A minibinder against a bacterial transcriptional repressor

The target was a bacterial transcriptional repressor. Its site was a surface of helices and connecting loops, where aliphatic and aromatic side chains lay among polar ones.

Target sequence: MAHAKVCRKKKMSCENSTIDALKNIDHRLTPQRLLLLSAIRHSGEHVTVTQIYDEVKTSYPFIDISTVYRNVNILRELRLISEIHRPDGEHLYEWVGTNIHIHTVCRICNSMQEINSQYLDSITEDVLSDFGFKIDVDHLAISGICSACQLESGANSDD

Starting binder, 93 residues: SSRFAGMSLEELLEEMEERLEEVEGEEEEEVSEEAFREYVLILRALGIKIEGDRIYLTEDDVKKYSREDQIALFRLIYKVAKELERERKAAQQ

Predicted structure:
């Protein structure tokens, strides 16, 4: 019964990435955790816990919000999703899959940008060499000020 | 095991309906092709083998989960099995 239909969205890789990632940790995955992970993957975007809850509830109405919080934390521990901390305190989550990237987050307007992890290669190498610490770049968000906000405020103060 | 192992698609559907009977009385909705593929992916990630129109479930696949996760599992199996049944019937006509 192999359905030959292609995945609907570009961000989903139906062939290898999801199955390979899930095979490596199958002992800790449960039906509810995989439903939550599916909701996060299906969104194609960054989502809050409330958005995850609303999505899963359409297919599994018995889930409660506390279960979502607990299992999202477990999925993050398993490195299947990343957590993006915003200055206003609202956390966002996204599916990690095989796409390794980092986020910048503007602390003024909350705009986000995905950047290639290679921009941190020298930093991660130096920190490992000098301090023996291995940085997990696949779970990193960097706070700063975007170019638009720099132009509007504070970044070029001569006074 | 012998309880779930080797069930025909219809036998599995009857078993899932029995297990879900007290939980919800809503009529099922037809699943989209995207949802079906995702549900198959989930079942495979849980270690459940799906070949053609057969779903291989064991008691160990079920007993290791909490009651809440068992219900989620049975709903997933039901949705996938129902779509496999519809596709088989369509192919026979």

The structures and binding effects described here were computed predictions, and none was an experimental finding.

At the start, the binder's second helix laid Leu41, Ile42, Ala45 and Leu46 across a nonpolar patch that included target Ile19, Leu22, Pro31, Leu34 and Leu35. Its fourth helix reached from target Thr30 and Gln32 to the loop bearing Tyr60, Pro61 and Phe62. A script chose the swaps, and each candidate was made from and compared with the best design so far, called the working design.

1. Leu46Val/Ala72Phe appeared neutral for predicted binding. Binder Leu46 had touched target Thr30, Pro31 and Leu34, whereas the shorter valine reached only Pro31. Phenylalanine at 72 kept alanine's contact with target Tyr60 and added Pro31, Gln32 and Leu35. The binder shifted and exchanged several polar contacts. Packing gained at one position may have offset packing lost at the other, and neither swap was kept.

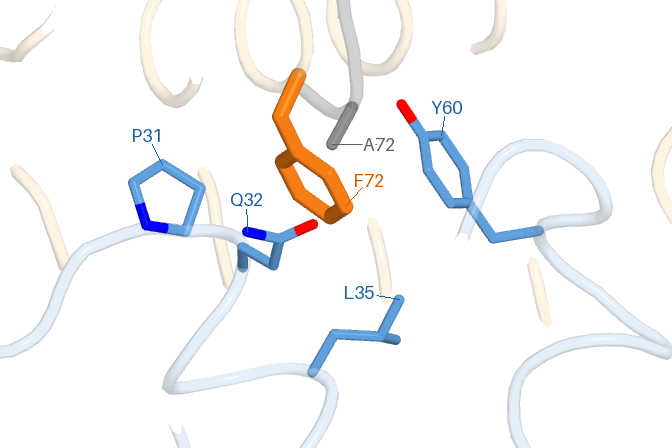
Ala72Phe, with the old side chain in gray, the new one in orange, and target Pro31, Gln32, Leu35 and Tyr60 in blue. Only one of the repeated predictions is pictured each time, with dashes for its possible hydrogen bonds; the discussion ignores those that don't recur across predictions.

2. The verdict on Ala35Lys/Ile71Val was a predicted stabilization of binding. Binder Ala35 had made no lasting contact, but the long, positively charged lysine formed a salt bridge with target Glu55 and a hydrogen bond to Thr58. Valine at 71 stayed against target Tyr60 and gave up Phe62. The new polar contacts were the likelier source of the gain, although the swaps were not tested separately. Both entered the working design.

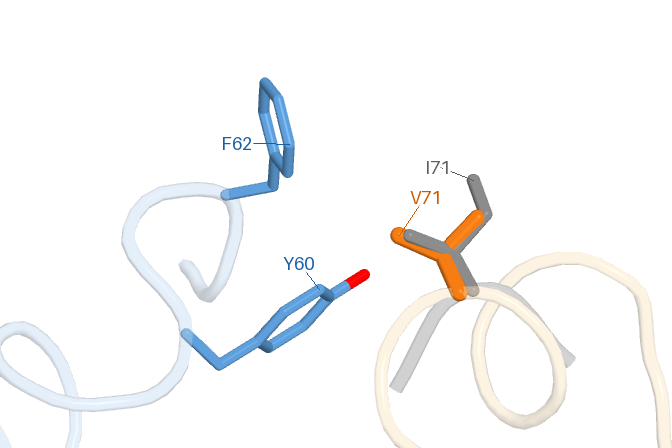
Ile71Val beside target Tyr60 and Phe62.

3. For Asp69Thr/Lys79Tyr, the computed strength of binding shrank greatly. Binder Asp69 had rested against target Thr30, Pro31 and Gln32, hydrogen bonding to Thr30 and to both the side chain and backbone of Gln32. Threonine touched only target Leu29, with the binder in a different pose, and tyrosine at 79 lost lysine's contact with target Ser59. A carboxylate can accept several hydrogen bonds at the start of a helix, a role that a lone hydroxyl probably could not fill. The pair was discarded.

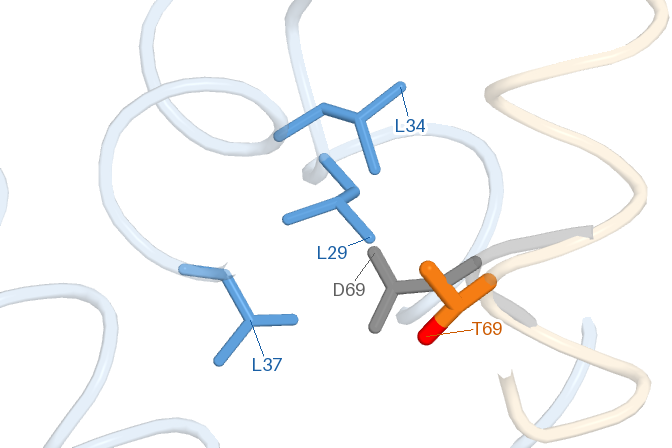
Asp69Thr, with the old binder laid onto the new pose, near target Leu29, Leu34 and Leu37.

4. Relative to the working design, Glu21Gly/Leu76Phe made the modelled interaction much weaker. Phenylalanine at 76 added target Leu34 to leucine's contact with Leu35, but the binder moved and its Ile42 lost Leu35. Binder position 21 had no steady partner before or after. The ring may have crowded the patch, or the flexible glycine may have unsettled the first helix. Neither swap was retained.

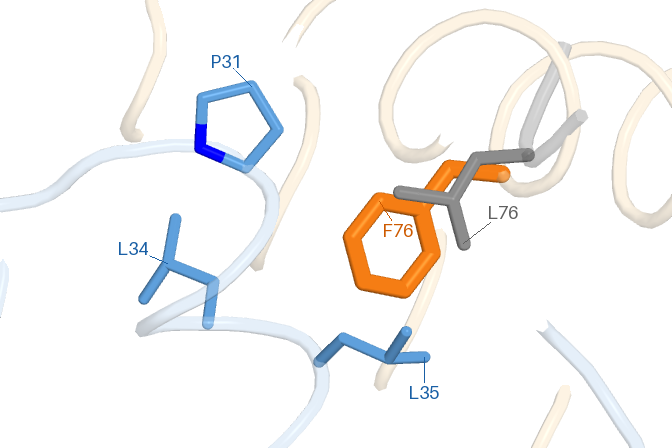
Leu76Phe with target Pro31, Leu34 and Leu35.

5. With Glu68Met/Ala72Gly, the complex was expected to form far less readily. Both original residues had met target Tyr60, binder Glu68 through a backbone hydrogen bond and Ala72 through packing. The candidate could not be placed reliably, so its contacts were unknown. Glycine removed a methyl group from the interface and may have loosened the fourth helix, but its share of the loss was unresolved. The working design stood.

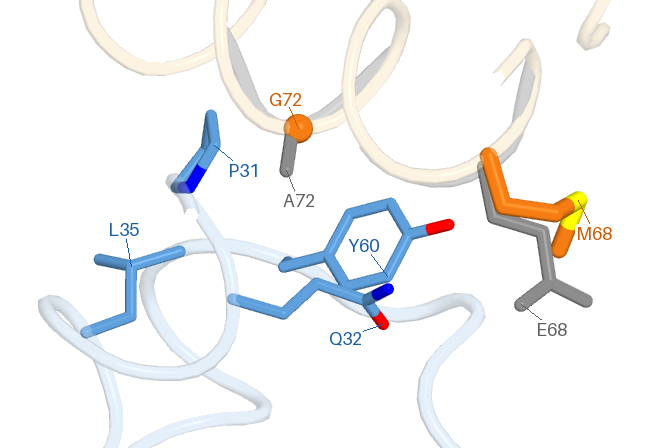
Glu68Met/Ala72Gly, laid onto the earlier design's pose, with target Pro31, Gln32, Leu35 and Tyr60.

6. Glu38Tyr/Ala72Val was predicted to give a severely impaired binder. Binder Glu38 had hydrogen bonded to target Ser38 and paired with Arg41, while binder Ala72 had lain against target Tyr60. No dependable pose emerged for the candidate. Tyrosine lacks the charge for a salt bridge, and branched valine suits a helix less well than alanine, so either could have contributed. Both were dropped.

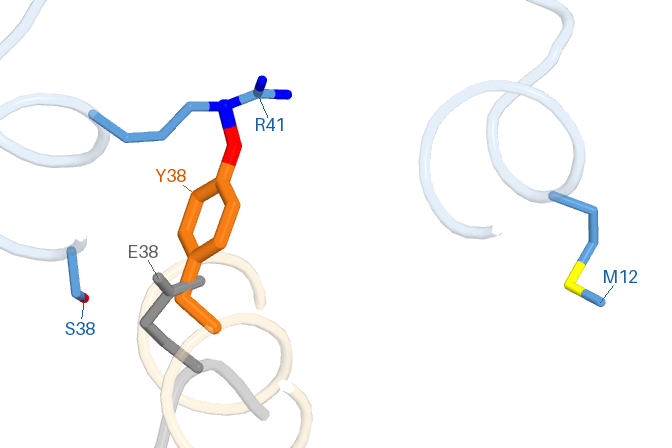
Glu38Tyr near target Met12, Ser38 and Arg41.

7. Lys35Tyr/Lys79Gln appeared to compromise predicted binding. Tyrosine at 35 leaned on target His42 and hydrogen bonded to Glu55, replacing lysine's salt bridge to Glu55 and its bond to Thr58. Glutamine at 79 lost the contact with target Ser59, and binder Asp69 lost a hydrogen bond to target Gln32. The result suggested that a neutral ring was a poor substitute for the charge at 35, though the second swap may also have mattered. Both lysines stayed.

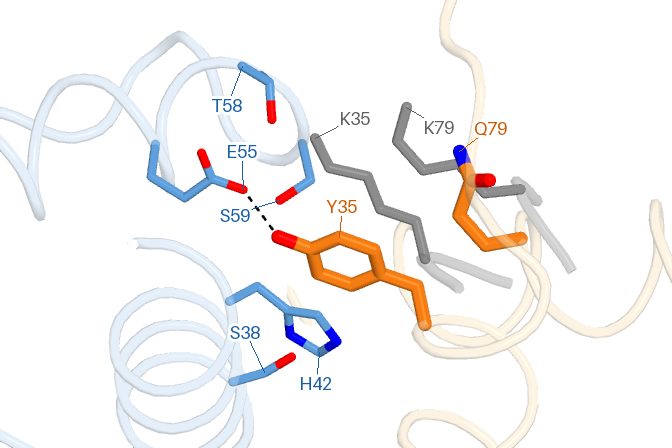
Lys35Tyr/Lys79Gln with target Ser38, His42, Glu55, Thr58 and Ser59.

8. Gly25Arg/Arg75Tyr was computed to stabilize binding. Tyrosine at 75 kept arginine's packing against target Tyr60 and Pro61 but lost its hydrogen bond to the Ser59 backbone. Binder position 25 made no lasting contact in either form. As the pose shifted, binder Val23 regained a contact with target Phe62, and binder Lys35 and Tyr39 bonded to the backbone of target Thr58 and Ser59, respectively, while the salt bridge to target Glu55 disappeared. An aromatic ring plausibly suited the tyrosine and proline of this loop, although neither swap could be credited alone. Both were carried into the working design.

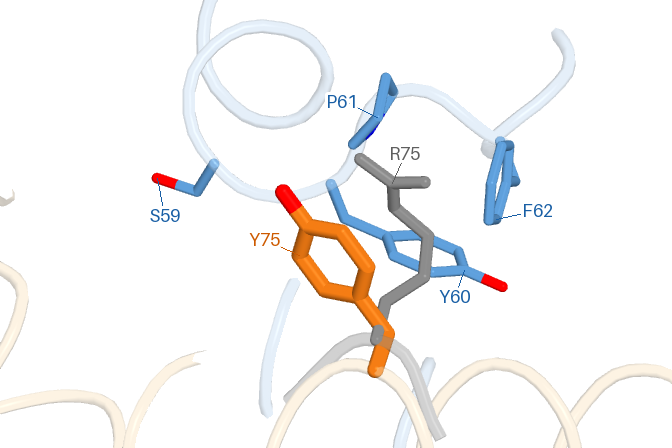
Arg75Tyr, with the old binder laid onto the new pose, beside target Ser59, Tyr60, Pro61 and Phe62.

9. For Glu26Leu/Val71Ile, the predicted strength of binding persisted. Leucine at 26, in a binder loop, reached target Phe62 in a shifted pose, where glutamate had found no steady partner. Valine and isoleucine at 71 both merely grazed target Tyr60 and Phe62. The added nonpolar contact seemed to be worth little, and the pair was not adopted.

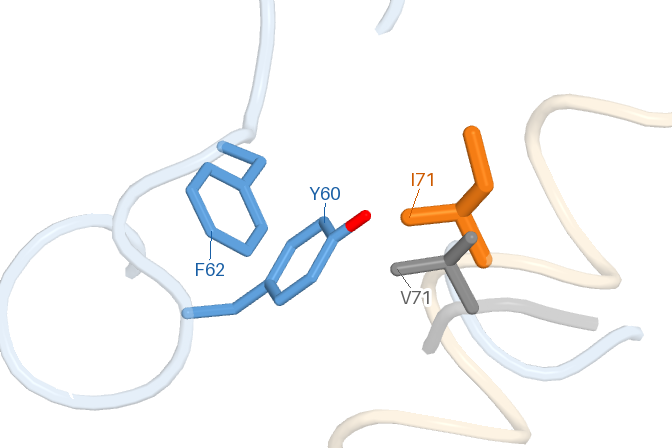
Val71Ile beside target Tyr60 and Phe62.

10. Compared with the working design, Ile50Trp/Asp69Tyr made the computed interaction far weaker. Binder Ile50 had no regular contact with the target, whereas Asp69 had held its hydrogen bonds to target Thr30 and Gln32. The candidate had no trustworthy pose. This second large loss on replacing the aspartate strengthened the inference that it anchored the interface, though a bulky tryptophan could also have disturbed the binder's fold. The swaps were rejected.

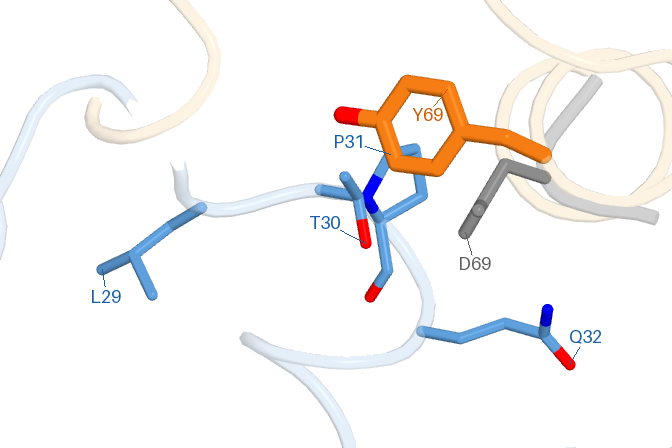
Asp69Tyr, laid onto the earlier design's pose, with target Leu29, Thr30, Pro31 and Gln32.

11. After Tyr39Phe/Val71Ile, the complex was expected to form about as readily as before. Binder Tyr39 had hydrogen bonded to the backbone of target Ser59, and phenylalanine, lacking the hydroxyl, rested against that residue in a shifted pose. Position 71 again only brushed target Tyr60 and Phe62. The hydroxyl seemed dispensable while the ring remained. The working design was unchanged.

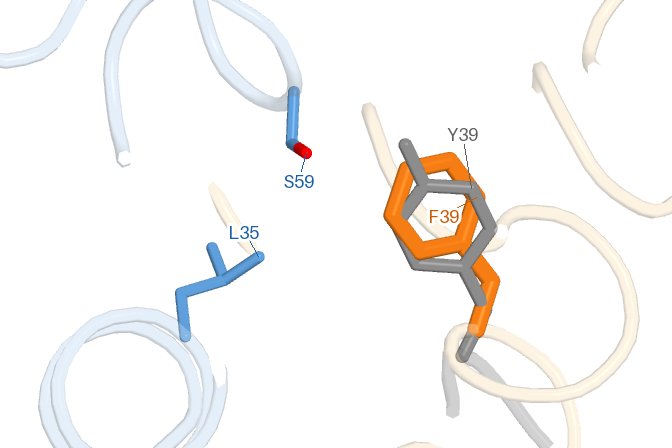
Tyr39Phe with target Leu35 and Ser59.

12. Glu24Gly/Glu85Leu was predicted to give a roughly equivalent binder. Neither position, one in a loop and the other in the fourth helix, engaged the target steadily before or after. A shift brought binder Arg25 against target Pro61 without evident benefit, and the candidate was set aside.

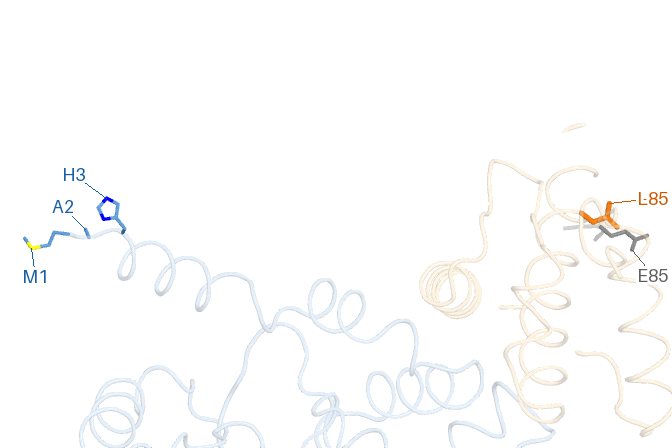
Glu85Leu with target Met1, Ala2 and His3.

13. Glu18Arg/Glu29Gly appeared neutral for modelled binding. Old and new residues alike lacked lasting target contacts. As the binder moved, its Met16 replaced Val23 against target Phe62, and its Tyr75 gained packing and a backbone hydrogen bond at target Ser59. These rearrangements brought no clear advantage, and the swaps were not kept.

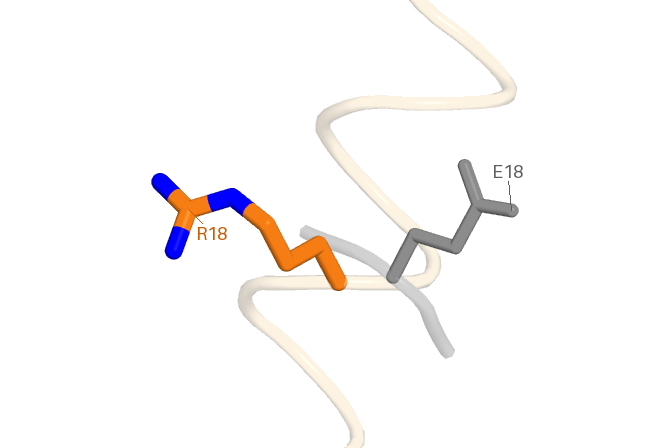
Glu18Arg, with no target residue close enough to be drawn.

14. The predicted verdict on Glu24Gly/Glu26Leu was neutral for binding. Neither binder glutamate had held a steady contact. In a shifted pose, glycine skimmed target Phe62 and leucine settled against it. As in candidate 9, covering this ring from the binder's loop seemed to add little, perhaps because ordering a loop has its own cost. The working design remained.

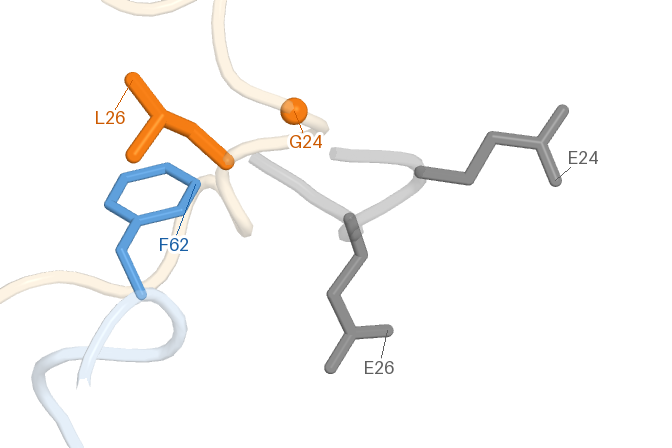
Glu24Gly/Glu26Leu, with the old binder laid onto the new pose, beside target Phe62.

15. For Leu46Tyr/Ala81Leu, the computed strength of binding shrank. Tyrosine at 46 retained leucine's contacts with target Thr30, Pro31 and Leu34 and added a hydrogen bond to the Leu29 backbone, while position 81 stayed out of steady contact. The binder shifted, gaining packing at target Pro61 and Phe62, but its Val23 left Phe62, its Lys35 lost the backbone bond to target Thr58, and its Glu38 no longer packed against target Ser38. The larger ring may have displaced the second helix, although an effect of Ala81Leu could not be excluded. The pair was discarded.

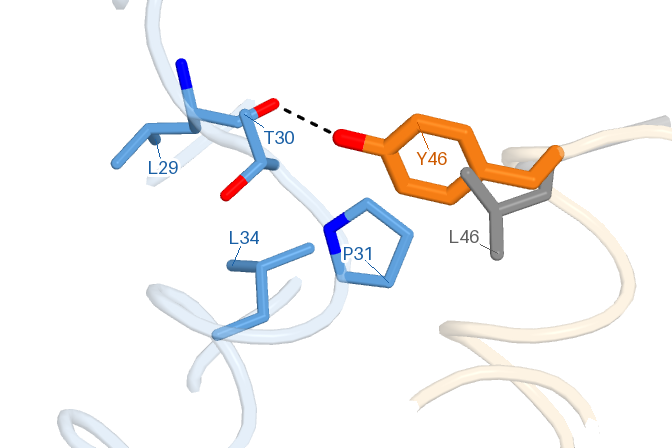
Leu46Tyr, with the old binder laid onto the new pose, near target Leu29, Thr30, Pro31 and Leu34.

The best design overall was candidate 8, which carried Gly25Arg/Ala35Lys/Ile71Val/Arg75Tyr and was predicted to bind far better than the starting binder.

Final sequence: SSRFAGMSLEELLEEMEERLEEVEREEEEEVSEEKFREYVLILRALGIKIEGDRIYLTEDDVKKYSREDQVALFYLIYKVAKELERERKAAQQ

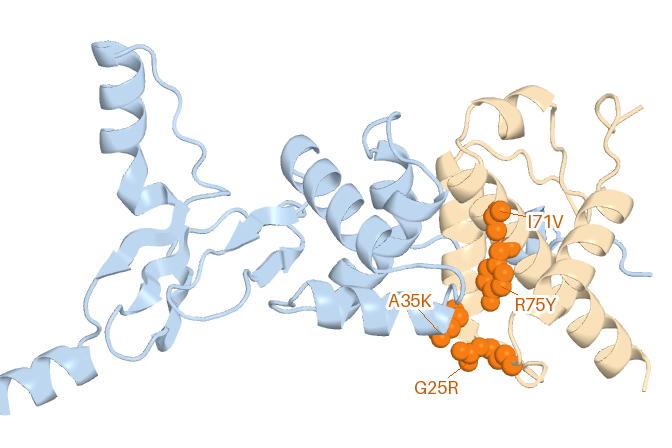
The final complex, with the target in pale blue, the binder in pale orange, and the side chains that differ from the start as orange spheres.

The predictions favored an aliphatic core, with binder Leu41, Ile42, Ala45, Leu46 and Leu73 covering target Ile19, Leu22, Pro31, Leu34 and Leu35. Beside it they favored a short carboxylate at binder position 69, bonded to target Thr30 and Gln32. The preferred polar flank had lysine at 35 reaching target Thr58 and glutamate at 38 meeting target Ser38. Along target Ser59 to Pro61, the best design used tyrosines at 39 and 75, and phenylalanine seemed to serve equally at 39.

Because swaps came in pairs, the lessons for single positions remained inferences. The predictions argued against replacing binder Asp69, Glu38, Lys35 or Lys79, putting aromatic rings at 46 or 76, or introducing glycine into helices. Alanine was the safest choice at 72, though size alone was no guide, since the candidate with phenylalanine was tolerated and those with glycine or valine were not. Swaps at binder loop positions 24, 26 and 29, including those that added contact with target Phe62, offered no predicted gain.